Client: A tryptophan sits in a loop at the edge of this target's binding site, next to a strand of alternating oily and polar residues. The target is an intracellular proteinase inhibitor BsuPI domain-containing protein from unclassified Chloroflexota, and the binder is an 89-residue minibinder. Here are both sequences.
Target: MALEISPFFSGDQTFYCVVKVANAPEDTTLKAVWTAVDVEGVDPNILISEFELTTESENEFTFNLQNDQLWPPGSYKVEIFMDGTLEKTLEFEVQ
Starting binder: MKEAERLSPELEEAVRAILRFVFEEVEKHGKVTVEDLRRKLRRYAKSPEDARELHNRFAREASETGDEPFQQASVLFFQAYPEEQRERQ

Predicted structure:
């Protein structure tokens, strides 16, 4: 089994992270953990949200995090877990 | 033993009460607001640390539901948290 995590991208109100999972077994659990690392008006390293899903046979997944307003400027990260193991941390910035 | 920090019994009950509140508000009004969640923080959190623990635990419990309205509520909680923290300083 090989796990490849593609670059993520951010929009005005929605963060996206694309995860490609090659040859994953059925019932693989993926989790995205979104954190505000250093963001205006927010304490450092504040958890924003988490989302967990269980795959069947798909090989590409998109995690998103929607806001009803613009995300405040600063640094953020998303951590991708597979079956409870942290596989990748992606850091990004909002202007 | 779990690796997650244990909450006081009051805070654990507060997390469940807020989850129930979000469920009820979504059923009645289709959404929950930042101000609603700020009021919950004021009611249950006695300190900035309590507020942080409430939010973190809520986000984890909400993630386990797998329902989008609860994930959205976690984002709203995140928006409310900085405002509540500043008012308590």
């Amino acid at each position: 089994m090989a796990l490849e995590i593609s670059p993520f991208f951010s929009g005005d109100q929605t963060f996206y992270c694309v995860v490609k999972v090659a040859n994953a077994p059925e019932d693989t659990t993926l989790k995205a953990v979104w954190t505000a690392v250093d963001v205006e008006g927010v304490d450092p390293n504040i958890l924003i949200s988490e989302f967990e899903l269980t795959t069947e046979s798909e090989n590409e997944f998109t995690f998103n995090l929607q806001n009803d307003q613009l995300w405040p400027p600063g640094s953020y990260k998303v951590e991708i877990f597979m079956d409870g193991t942290l596989e990748k941390t992606l850091e990004f910035e909002v202007q | 033993m779990k690796e997650a920090e244990r909450l006081s019994p009051e805070l654990e009950e507060a997390v469940r009460a807020i989850l129930r509140f979000v469920f009820e508000e979504v059923e009645k009004h289709g959404k929950v607001t930042v101000e609603d969640l700020r009021r919950k923080l004021r009611r249950y959190a006695k300190s900035p640390e309590d507020a942080r623990e409430l939010h973190n635990r809520f986000a984890r419990e909400a993630s386990e539901t797998g329902d989008e309205p609860f994930q959205q509520a976690s984002v709203l909680f995140f928006q409310a948290y900085p405002e509540e923290q500043r008012e308590r300083q």
What does the site look like, and how far can we trust what we say about it?

Consultant: The tryptophan is the target's Trp71. Around it lie the oily Ala36, Val42, Ile46 and Ile48, with the acids Asp43, Glu50, Glu52 and Asp68 further out. The binder covers this surface with helix 3, helix 4 and the loop between them. Structures and binding changes alike are computed predictions, and no experiment has confirmed them.

Client: The first design makes three replacements on the binder's helix 4: Val75 to Ile, Leu76 to Val and Gln79 to Ile. What is at stake?

Consultant: In the parent, Val75 lies against the target's Leu65, Asn67 and Trp71. Leu76 only grazes Asp68, while Gln79 hydrogen-bonds to Asn67, Asp68 and Gln69. Predicted binding is reduced, so the parent stays. The model finds no reliable placement for the new version, so its contacts can't be read, and nothing here singles out one replacement as the cause.

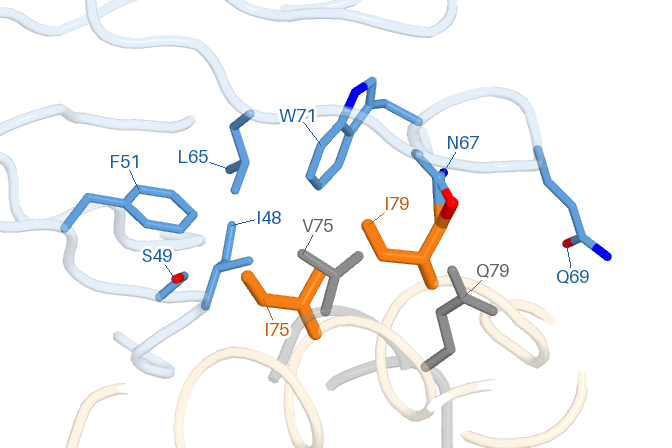
Binder replacements Val75 to Ile and Gln79 to Ile near target residues Leu65, Asn67, Gln69 and Trp71, with old side chains gray, new ones orange and the target blue. Dashes in these pictures mark polar contacts in a single prediction; the text follows the consensus of the predictions, so the two can differ.

Client: Next, His55 to Tyr on helix 3, together with Phe78 to Lys on helix 4?

Consultant: His55 hydrogen-bonds to the backbone of the target's Leu47 and rests on Ile48. Phe78 fills the oily centre, touching Ala36, Val42, Ile46, Ile48 and Trp71. With both replaced, predicted binding is reduced and the parent is kept. Again there is no trustworthy pose. A likely reason is that lysine brings a charge to a greasy patch, though the tyrosine may share the blame.

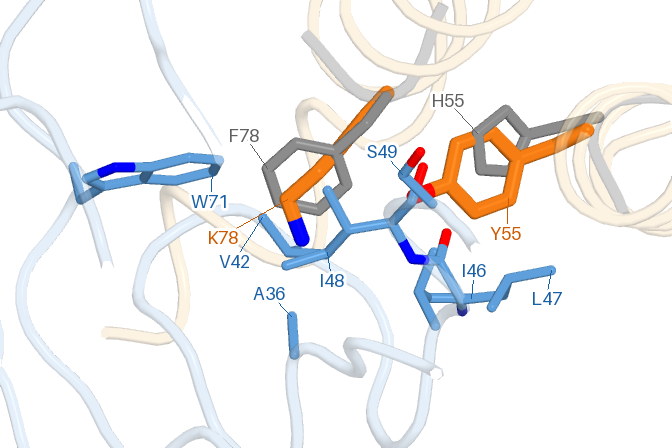
Phe78 to Lys and His55 to Tyr, laid onto the parent's pose, beside target residues Ile46, Leu47, Ile48 and Trp71.

Client: What about Arg60 to Tyr on helix 3, with Gln71 to Ser, Leu76 to Ile and Arg86 to Lys on helix 4?

Consultant: Gln71 is the main contact of the four, lying against the target's Phe51. Arg60, Leu76 and Arg86 merely brush Glu50, Asp68 and Gly41. The computed verdict is reduced binding, and the parent carries on unchanged. The new arrangement is too uncertain to describe. Serine is shorter than glutamine and may reach Phe51 less well, but four replacements moved at once.

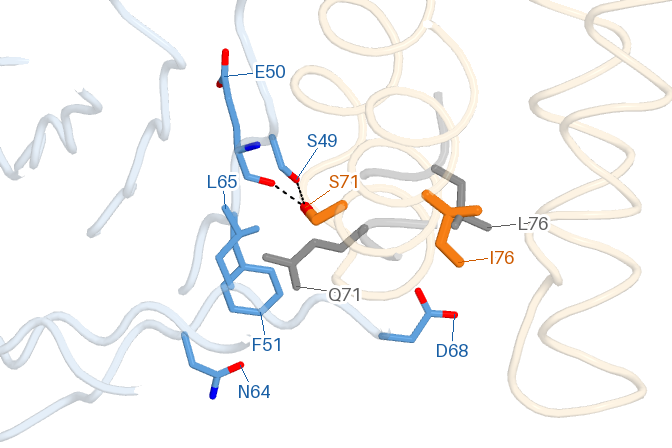
Gln71 to Ser and Leu76 to Ile, with target residues Phe51, Leu65 and Asp68 among those drawn.

Client: Now Gly66 to Val in the loop, plus Leu76 to Arg and Tyr81 to Phe on helix 4?

Consultant: Tyr81 hydrogen-bonds to the target's Asp43 and also touches Ile46. Gly66 and Leu76 have only slight contact, with Phe51 and Asp68. This design too has reduced predicted binding, and none of it is carried forward. Its pose is unreliable. Phenylalanine lacks tyrosine's hydroxyl and can't make that bond to Asp43, which may be part of the cost.

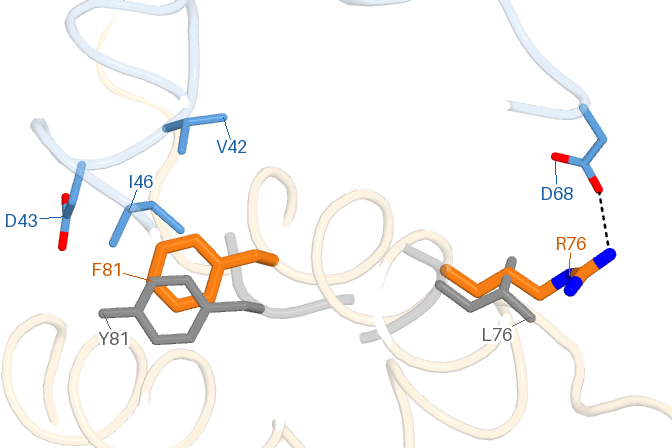
Tyr81 to Phe and Leu76 to Arg near target residues Val42, Asp43, Ile46 and Asp68.

Client: And His55 to Leu with Gln71 to Thr?

Consultant: These are the histidine bonded to the backbone of the target's Leu47 and the glutamine against Phe51. Predicted binding is reduced, leaving the parent in place. No dependable pose emerges. Leucine has no polar group with which to keep the hydrogen bond, a plausible reason, although the shorter threonine could matter as well.

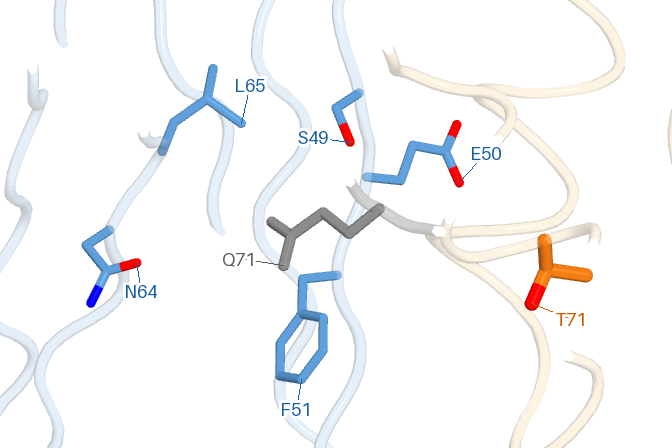
Gln71 to Thr, laid onto the parent's pose, near target residues Glu50, Phe51 and Leu65.

Client: Then Asn56 to Val on helix 3, Gly66 to Trp in the loop, and Val75 to Leu with Phe78 to Ile on helix 4?

Consultant: Asn56 touches the target's Leu47, and Gly66 grazes Phe51. Val75 and Phe78 both meet Trp71, with Phe78 also reaching the oily residues around it. Against the parent, which remains, predicted binding is reduced. The new contacts can't be stated with confidence. Isoleucine gives up the aromatic ring at 78, a possible reason, but the other three changes blur the picture.

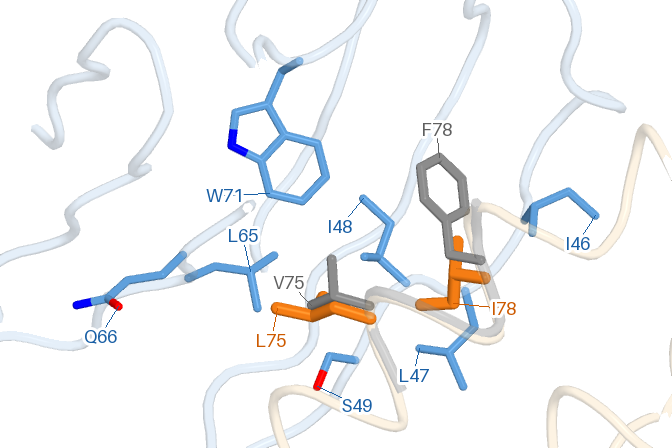
Phe78 to Ile and Val75 to Leu, laid onto the parent's pose, near target residues Ile46, Ile48, Leu65 and Trp71.

Client: The next design has Gly66 to Arg in the loop, with Glu68 to Pro and Pro82 to Val on helix 4. What happens there?

Consultant: Gly66 and Glu68 barely contact the target, at Phe51 and Gln66, while Pro82 sits on Val42. Predicted binding is greatly improved, and all three replacements join the parent. Arg66 now forms a salt bridge with the target's Glu52, and Val82 touches Val39, Val42 and Pro72. Pro68 has no steady contact. The binder also shifts, and its Arg52 gains a salt bridge with Asp43. Pairing arginines with acids probably helps, but the three replacements can't be ranked.

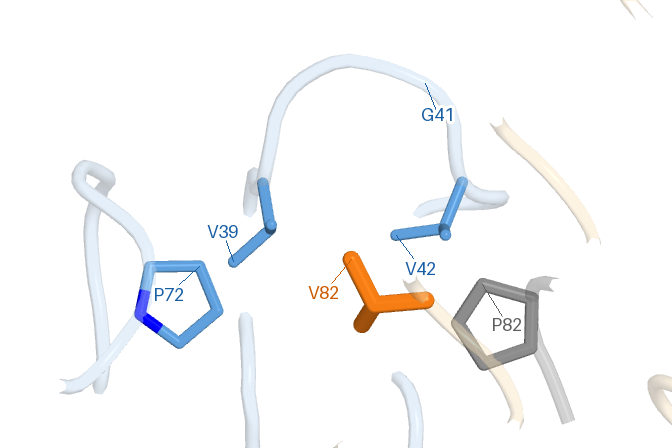
Pro82 to Val beside target residues Val39, Gly41, Val42 and Pro72.

Client: From that parent, Arg60 to His and Gln79 to Met?

Consultant: Arg60 grazes the target's Leu47. Gln79 hydrogen-bonds to Asn67 and Gln69. Predicted binding is improved, and both replacements are carried forward. Met79 trades the hydrogen bonds for contact with Asn67, Gln69 and Pro72, while His60 still makes only light contact. Methionine's nonpolar side chain may suit the proline, though His60 can't be ruled out as the source of the gain.

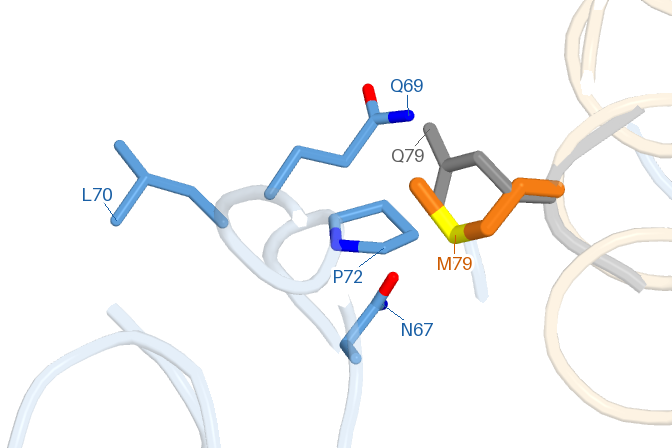
Gln79 to Met near target residues Asn67, Gln69, Leu70 and Pro72.

Client: Now Arg52 to Pro, Arg66 to Asp, Met79 to Ala and Arg86 to Tyr?

Consultant: Arg52 and Arg66 hold salt bridges to the target's Asp43 and Glu52. Met79 covers Asn67, Gln69 and Pro72, and Arg86 hydrogen-bonds to the backbone of Glu40. Predicted binding is greatly reduced, so the parent keeps its residues. Pro52 still touches Asp43 but has no salt bridge, Ala79 only skims Asn67 and Gln69, and Tyr86 retains the bond to Glu40's backbone. Asp66 now sits near Glu52, where like charges should repel, a probable contributor.

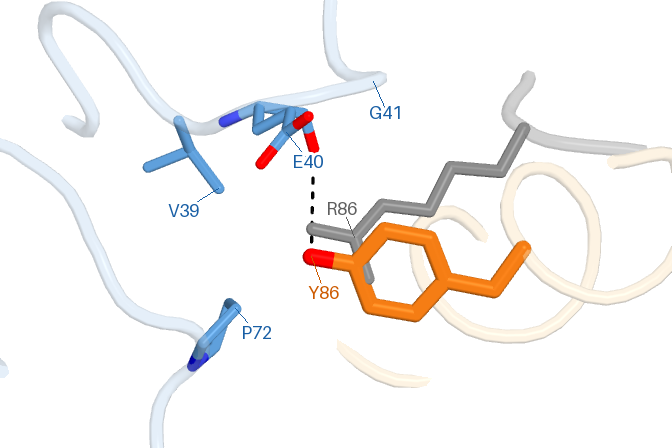
Arg86 to Tyr near target residues Val39, Glu40, Gly41 and Pro72.

Client: Ser63 to Asn on helix 3 and Ser74 to Asn on helix 4?

Consultant: Both serines hydrogen-bond to the target's backbone, Ser63 at Glu50 and Ser74 at Ile48. The prediction is reduced binding, and the parent stands. Asn63 keeps its bond, while Asn74 switches to a hydrogen bond with Ser49. The contacts look nearly as good as before and don't explain the loss.

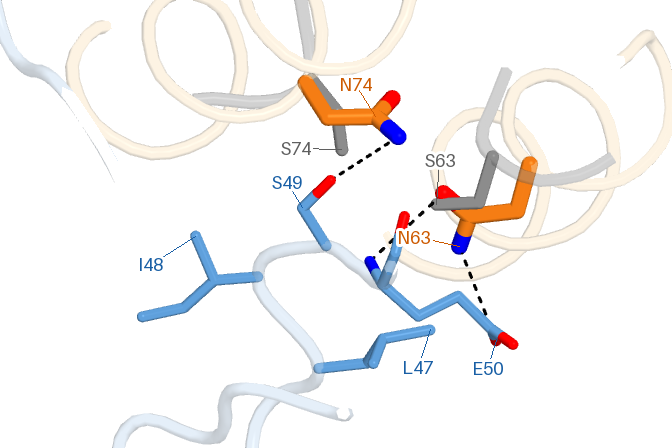
Ser63 to Asn and Ser74 to Asn near target residues Ile48, Ser49 and Glu50.

Client: Asn56 to Val and Ala59 to Ile, both on helix 3?

Consultant: Asn56 lightly touches the target's Ile46 and Leu47, and Ala59 sits on Leu47. Predicted binding is reduced, and neither replacement is kept. Ile59 gains contact with Ile48 and Ser49, yet Val56 loses its steady contact, and Arg52 no longer rests on Asp43 or Ile46. The bulkier isoleucine may disturb its neighbours, an inference that the paired change leaves open.

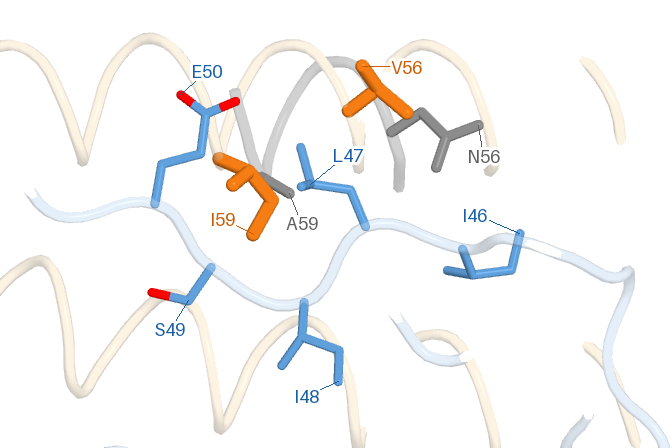
Ala59 to Ile and Asn56 to Val near target residues Ile46, Leu47, Ile48 and Ser49.

Client: What of Asn56 to His, Ser63 to Pro, Met79 to Phe and Gln89 to Phe, the last at the binder's tail?

Consultant: Asn56 makes light contact with Ile46 and Leu47, Ser63 bonds to the backbone of Glu50, and Met79 covers Asn67, Gln69 and Pro72. Gln89 hydrogen-bonds to the backbone of the target's Gly41. Predicted binding is greatly reduced, and the parent is retained. Phe79 reaches Leu70 and Trp71, but Pro63 loses its bond, and His56 and Phe89 have no steady contact. Phenylalanine can't replace glutamine's polar side chain at the tail, which may explain some of the loss.

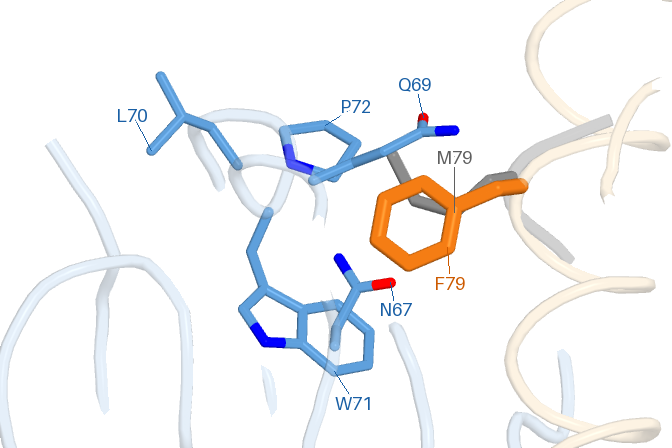
Met79 to Phe, in the design that also changes residues 56, 63 and 89, near target residues Asn67, Leu70, Trp71 and Pro72.

Client: Met79 to Phe again, this time only with Arg52 to Lys?

Consultant: Met79 has the same contacts as before, and Arg52 holds its salt bridge to Asp43 while touching Ile46. Here too, predicted binding is greatly reduced and the parent is unchanged. Lys52 preserves every listed contact of the arginine, and Phe79 even adds Trp71. More contact clearly isn't always better, and the contacts offer no explanation.

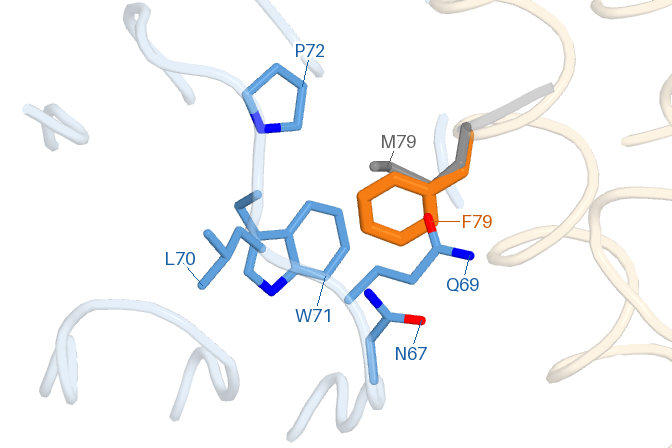
Met79 to Phe, in the design that also carries Arg52 to Lys, near target residues Asn67, Gln69, Trp71 and Pro72.

Client: Leu76 to Ile and Phe78 to Ile, side by side on helix 4?

Consultant: Leu76 brushes Asn67 and Asp68. Phe78 lies among the target's Ala36, Ile46, Ile48, Trp71 and Pro72. Predicted binding is greatly reduced, so the parent goes on as it is. The pose is too unsure to read. Losing the aromatic ring at 78 is the likelier reason, given how much more Phe78 touches, but position 76 changes too.

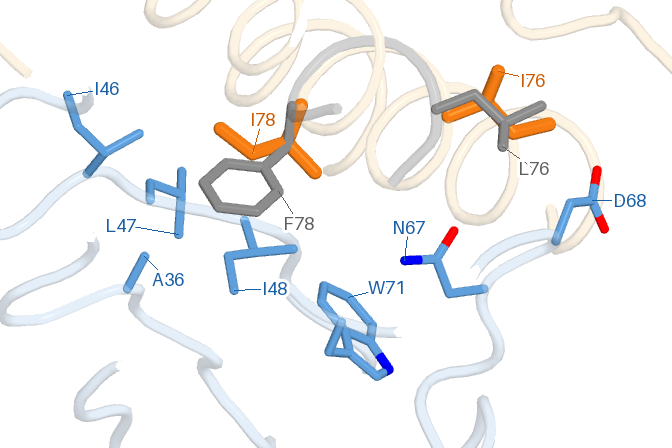
Phe78 to Ile and Leu76 to Ile near target residues Ala36, Ile46, Ile48 and Trp71.

Client: Next come His55 to Asn and Ser63 to Gly on helix 3, with Gln72 to Arg and Ser74 to Ala on helix 4?

Consultant: His55 rests on Ile46 and bonds to the backbone of Leu47. Ser63 and Ser74 bond to the backbones of Glu50 and Ile48, and Gln72 just grazes Gln66 and Asn67. Predicted binding is improved, and all four replacements enter the parent. Asn55 keeps its hydrogen bond, whereas Gly63 and Ala74 give theirs up. Arg72 gains a salt bridge with the target's Asp68, and His60 now bonds to Glu50. The new charge pair is a reasonable explanation, though not an isolated one.

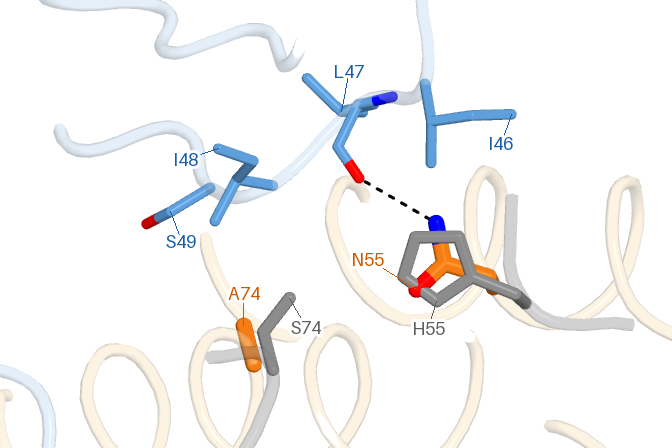
His55 to Asn and Ser74 to Ala near target residues Ile46, Leu47, Ile48 and Ser49.

Client: Gly63 to His, Phe78 to Val and Glu83 to Ser?

Consultant: Gly63 and Glu83 have faint contact with Glu50 and Gln69. Phe78 again holds the centre, against Ala36, Ile46, Ile48 and Trp71. Predicted binding is greatly reduced, and the parent remains. No firm pose is available. Valine is much smaller than phenylalanine and may fill the centre poorly, with the other two changes as possible accomplices.

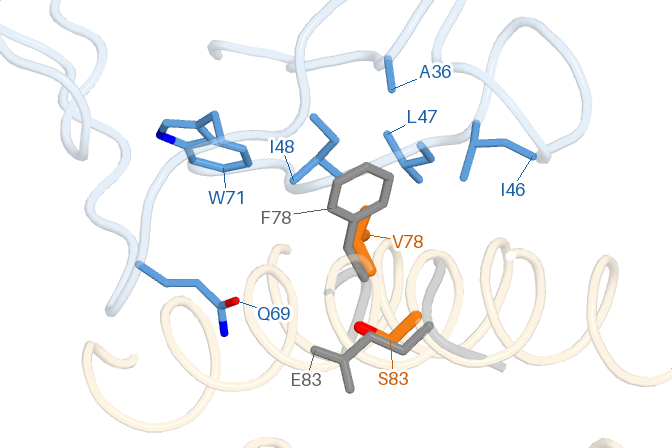
Phe78 to Val and Glu83 to Ser, laid onto the parent's pose, near target residues Ala36, Ile46, Gln69 and Trp71.

Client: Leu19 to Met on helix 1, Asp67 to Ser in the loop and Gln85 to Met on helix 4?

Consultant: Leu19 has no steady contact with the target, Asp67 skims Phe51, and Gln85 lies against Val42. Predicted binding is essentially unchanged, and the parent is kept. Met85 still covers Val42, and Ser67 still skims Phe51. Glutamine and methionine are similar in size, which may be why the swap makes so little difference.

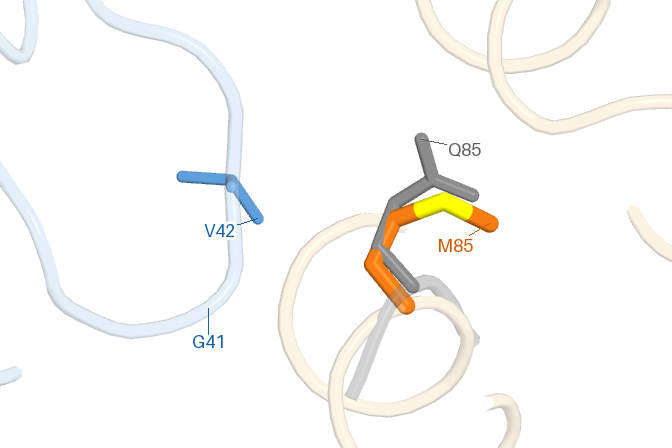
Gln85 to Met near target residues Gly41 and Val42.

Client: His60 to Asn, Arg72 to Asn, Tyr81 to Met and Gln85 to Lys?

Consultant: His60 hydrogen-bonds to Glu50, and Arg72 holds its salt bridge to Asp68. Tyr81 and Gln85 both touch Val42, with Tyr81 also on Ile46. Predicted binding is greatly reduced, and the parent is left alone. Asn60 keeps its bond, Met81 loses steady contact, and Lys85 moves to Gly41. Asn72 has no charge to pair with Asp68, one likely cost among several.

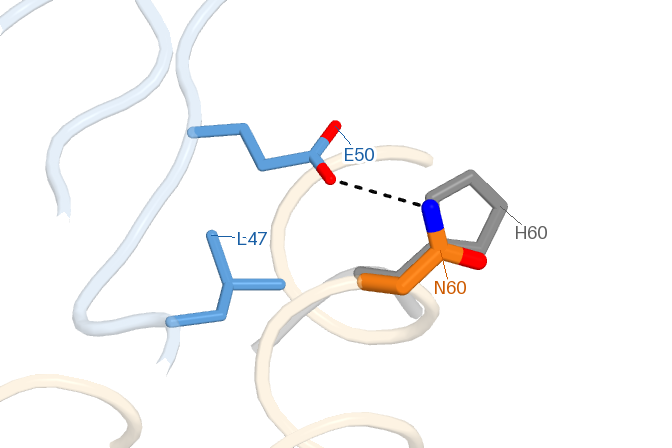
His60 to Asn near target residues Leu47 and Glu50.

Client: And Ala59 to Pro, Gly63 to Ile, Val75 to Ala and Leu76 to Arg?

Consultant: Ala59 sits on Leu47, Gly63 grazes Glu50, Val75 covers Leu65, Asn67 and Trp71, and Leu76 lies on Asp68. Predicted binding is greatly reduced, and the parent holds. Pro59 stays on Leu47, Ile63 adds contacts with Leu47, Ser49 and Glu50, and Arg76 forms a salt bridge with Asp68. Ala75, however, only skims its neighbours, and its smaller side chain may be part of the problem.

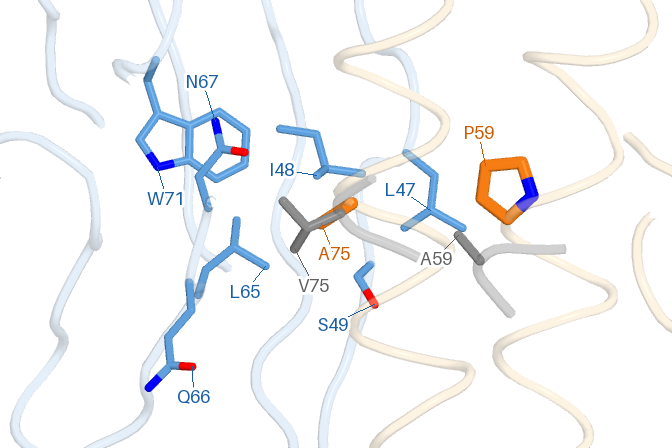
Val75 to Ala and Ala59 to Pro near target residues Leu47, Leu65, Asn67 and Trp71.

Client: Which design stands at the end?

Consultant: It is the parent that carries Asn55, His60, Gly63, Arg66, Pro68, Arg72, Ala74, Met79 and Val82. Its predicted binding is greatly improved over the starting binder.
Final binder: MKEAERLSPELEEAVRAILRFVFEEVEKHGKVTVEDLRRKLRRYAKSPEDARELNNRFAHEAGETRDPPFQRAAVLFFMAYVEEQRERQ

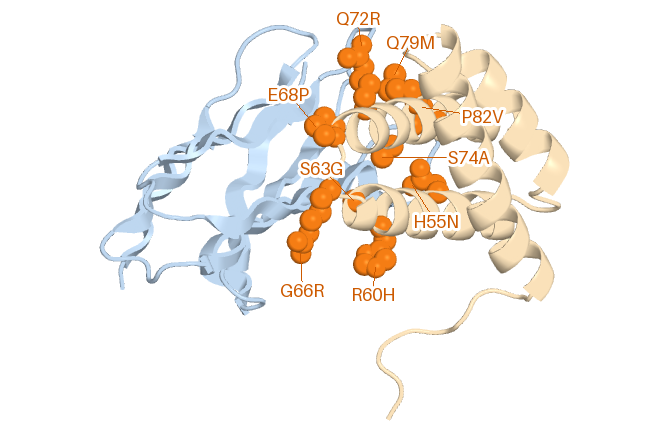
The whole final complex, with the target pale blue, the binder pale orange and the side chains that differ from the start shown as orange spheres.

Client: So what does this target want from a binder?

Consultant: The predictions favor an oily centre on helix 4. Phe78 faces Ala36, Ile46, Ile48 and Trp71, and every design that puts lysine, isoleucine or valine there does worse, though always in company. Val75 shows the same pattern with isoleucine, leucine and alanine. At 79, methionine appears in an improved design, while isoleucine, alanine and phenylalanine appear only in weaker ones. Val82 complements Val42, and Tyr81 is best left as it is.

Around that centre, the target's acids favor positive partners: Arg52 for Asp43, Arg66 for Glu52 and Arg72 for Asp68. An acid at 66 looks unwise. Charge alone doesn't settle matters, since arginine at 76 appears only in weaker designs.

On helix 3, small or polar side chains suit the strand. Asn55 and Asn56 bond to Leu47's backbone, Ala59 fits against Leu47, and His60 reaches Glu50. Bulk at 59 or 63 gains contacts without any predicted benefit. At the tail, Gln89 is worth keeping for its bond to Gly41's backbone, while 85 tolerates glutamine or methionine.

Most replacements are tested in groups, so these are preferences to test one at a time, not rules.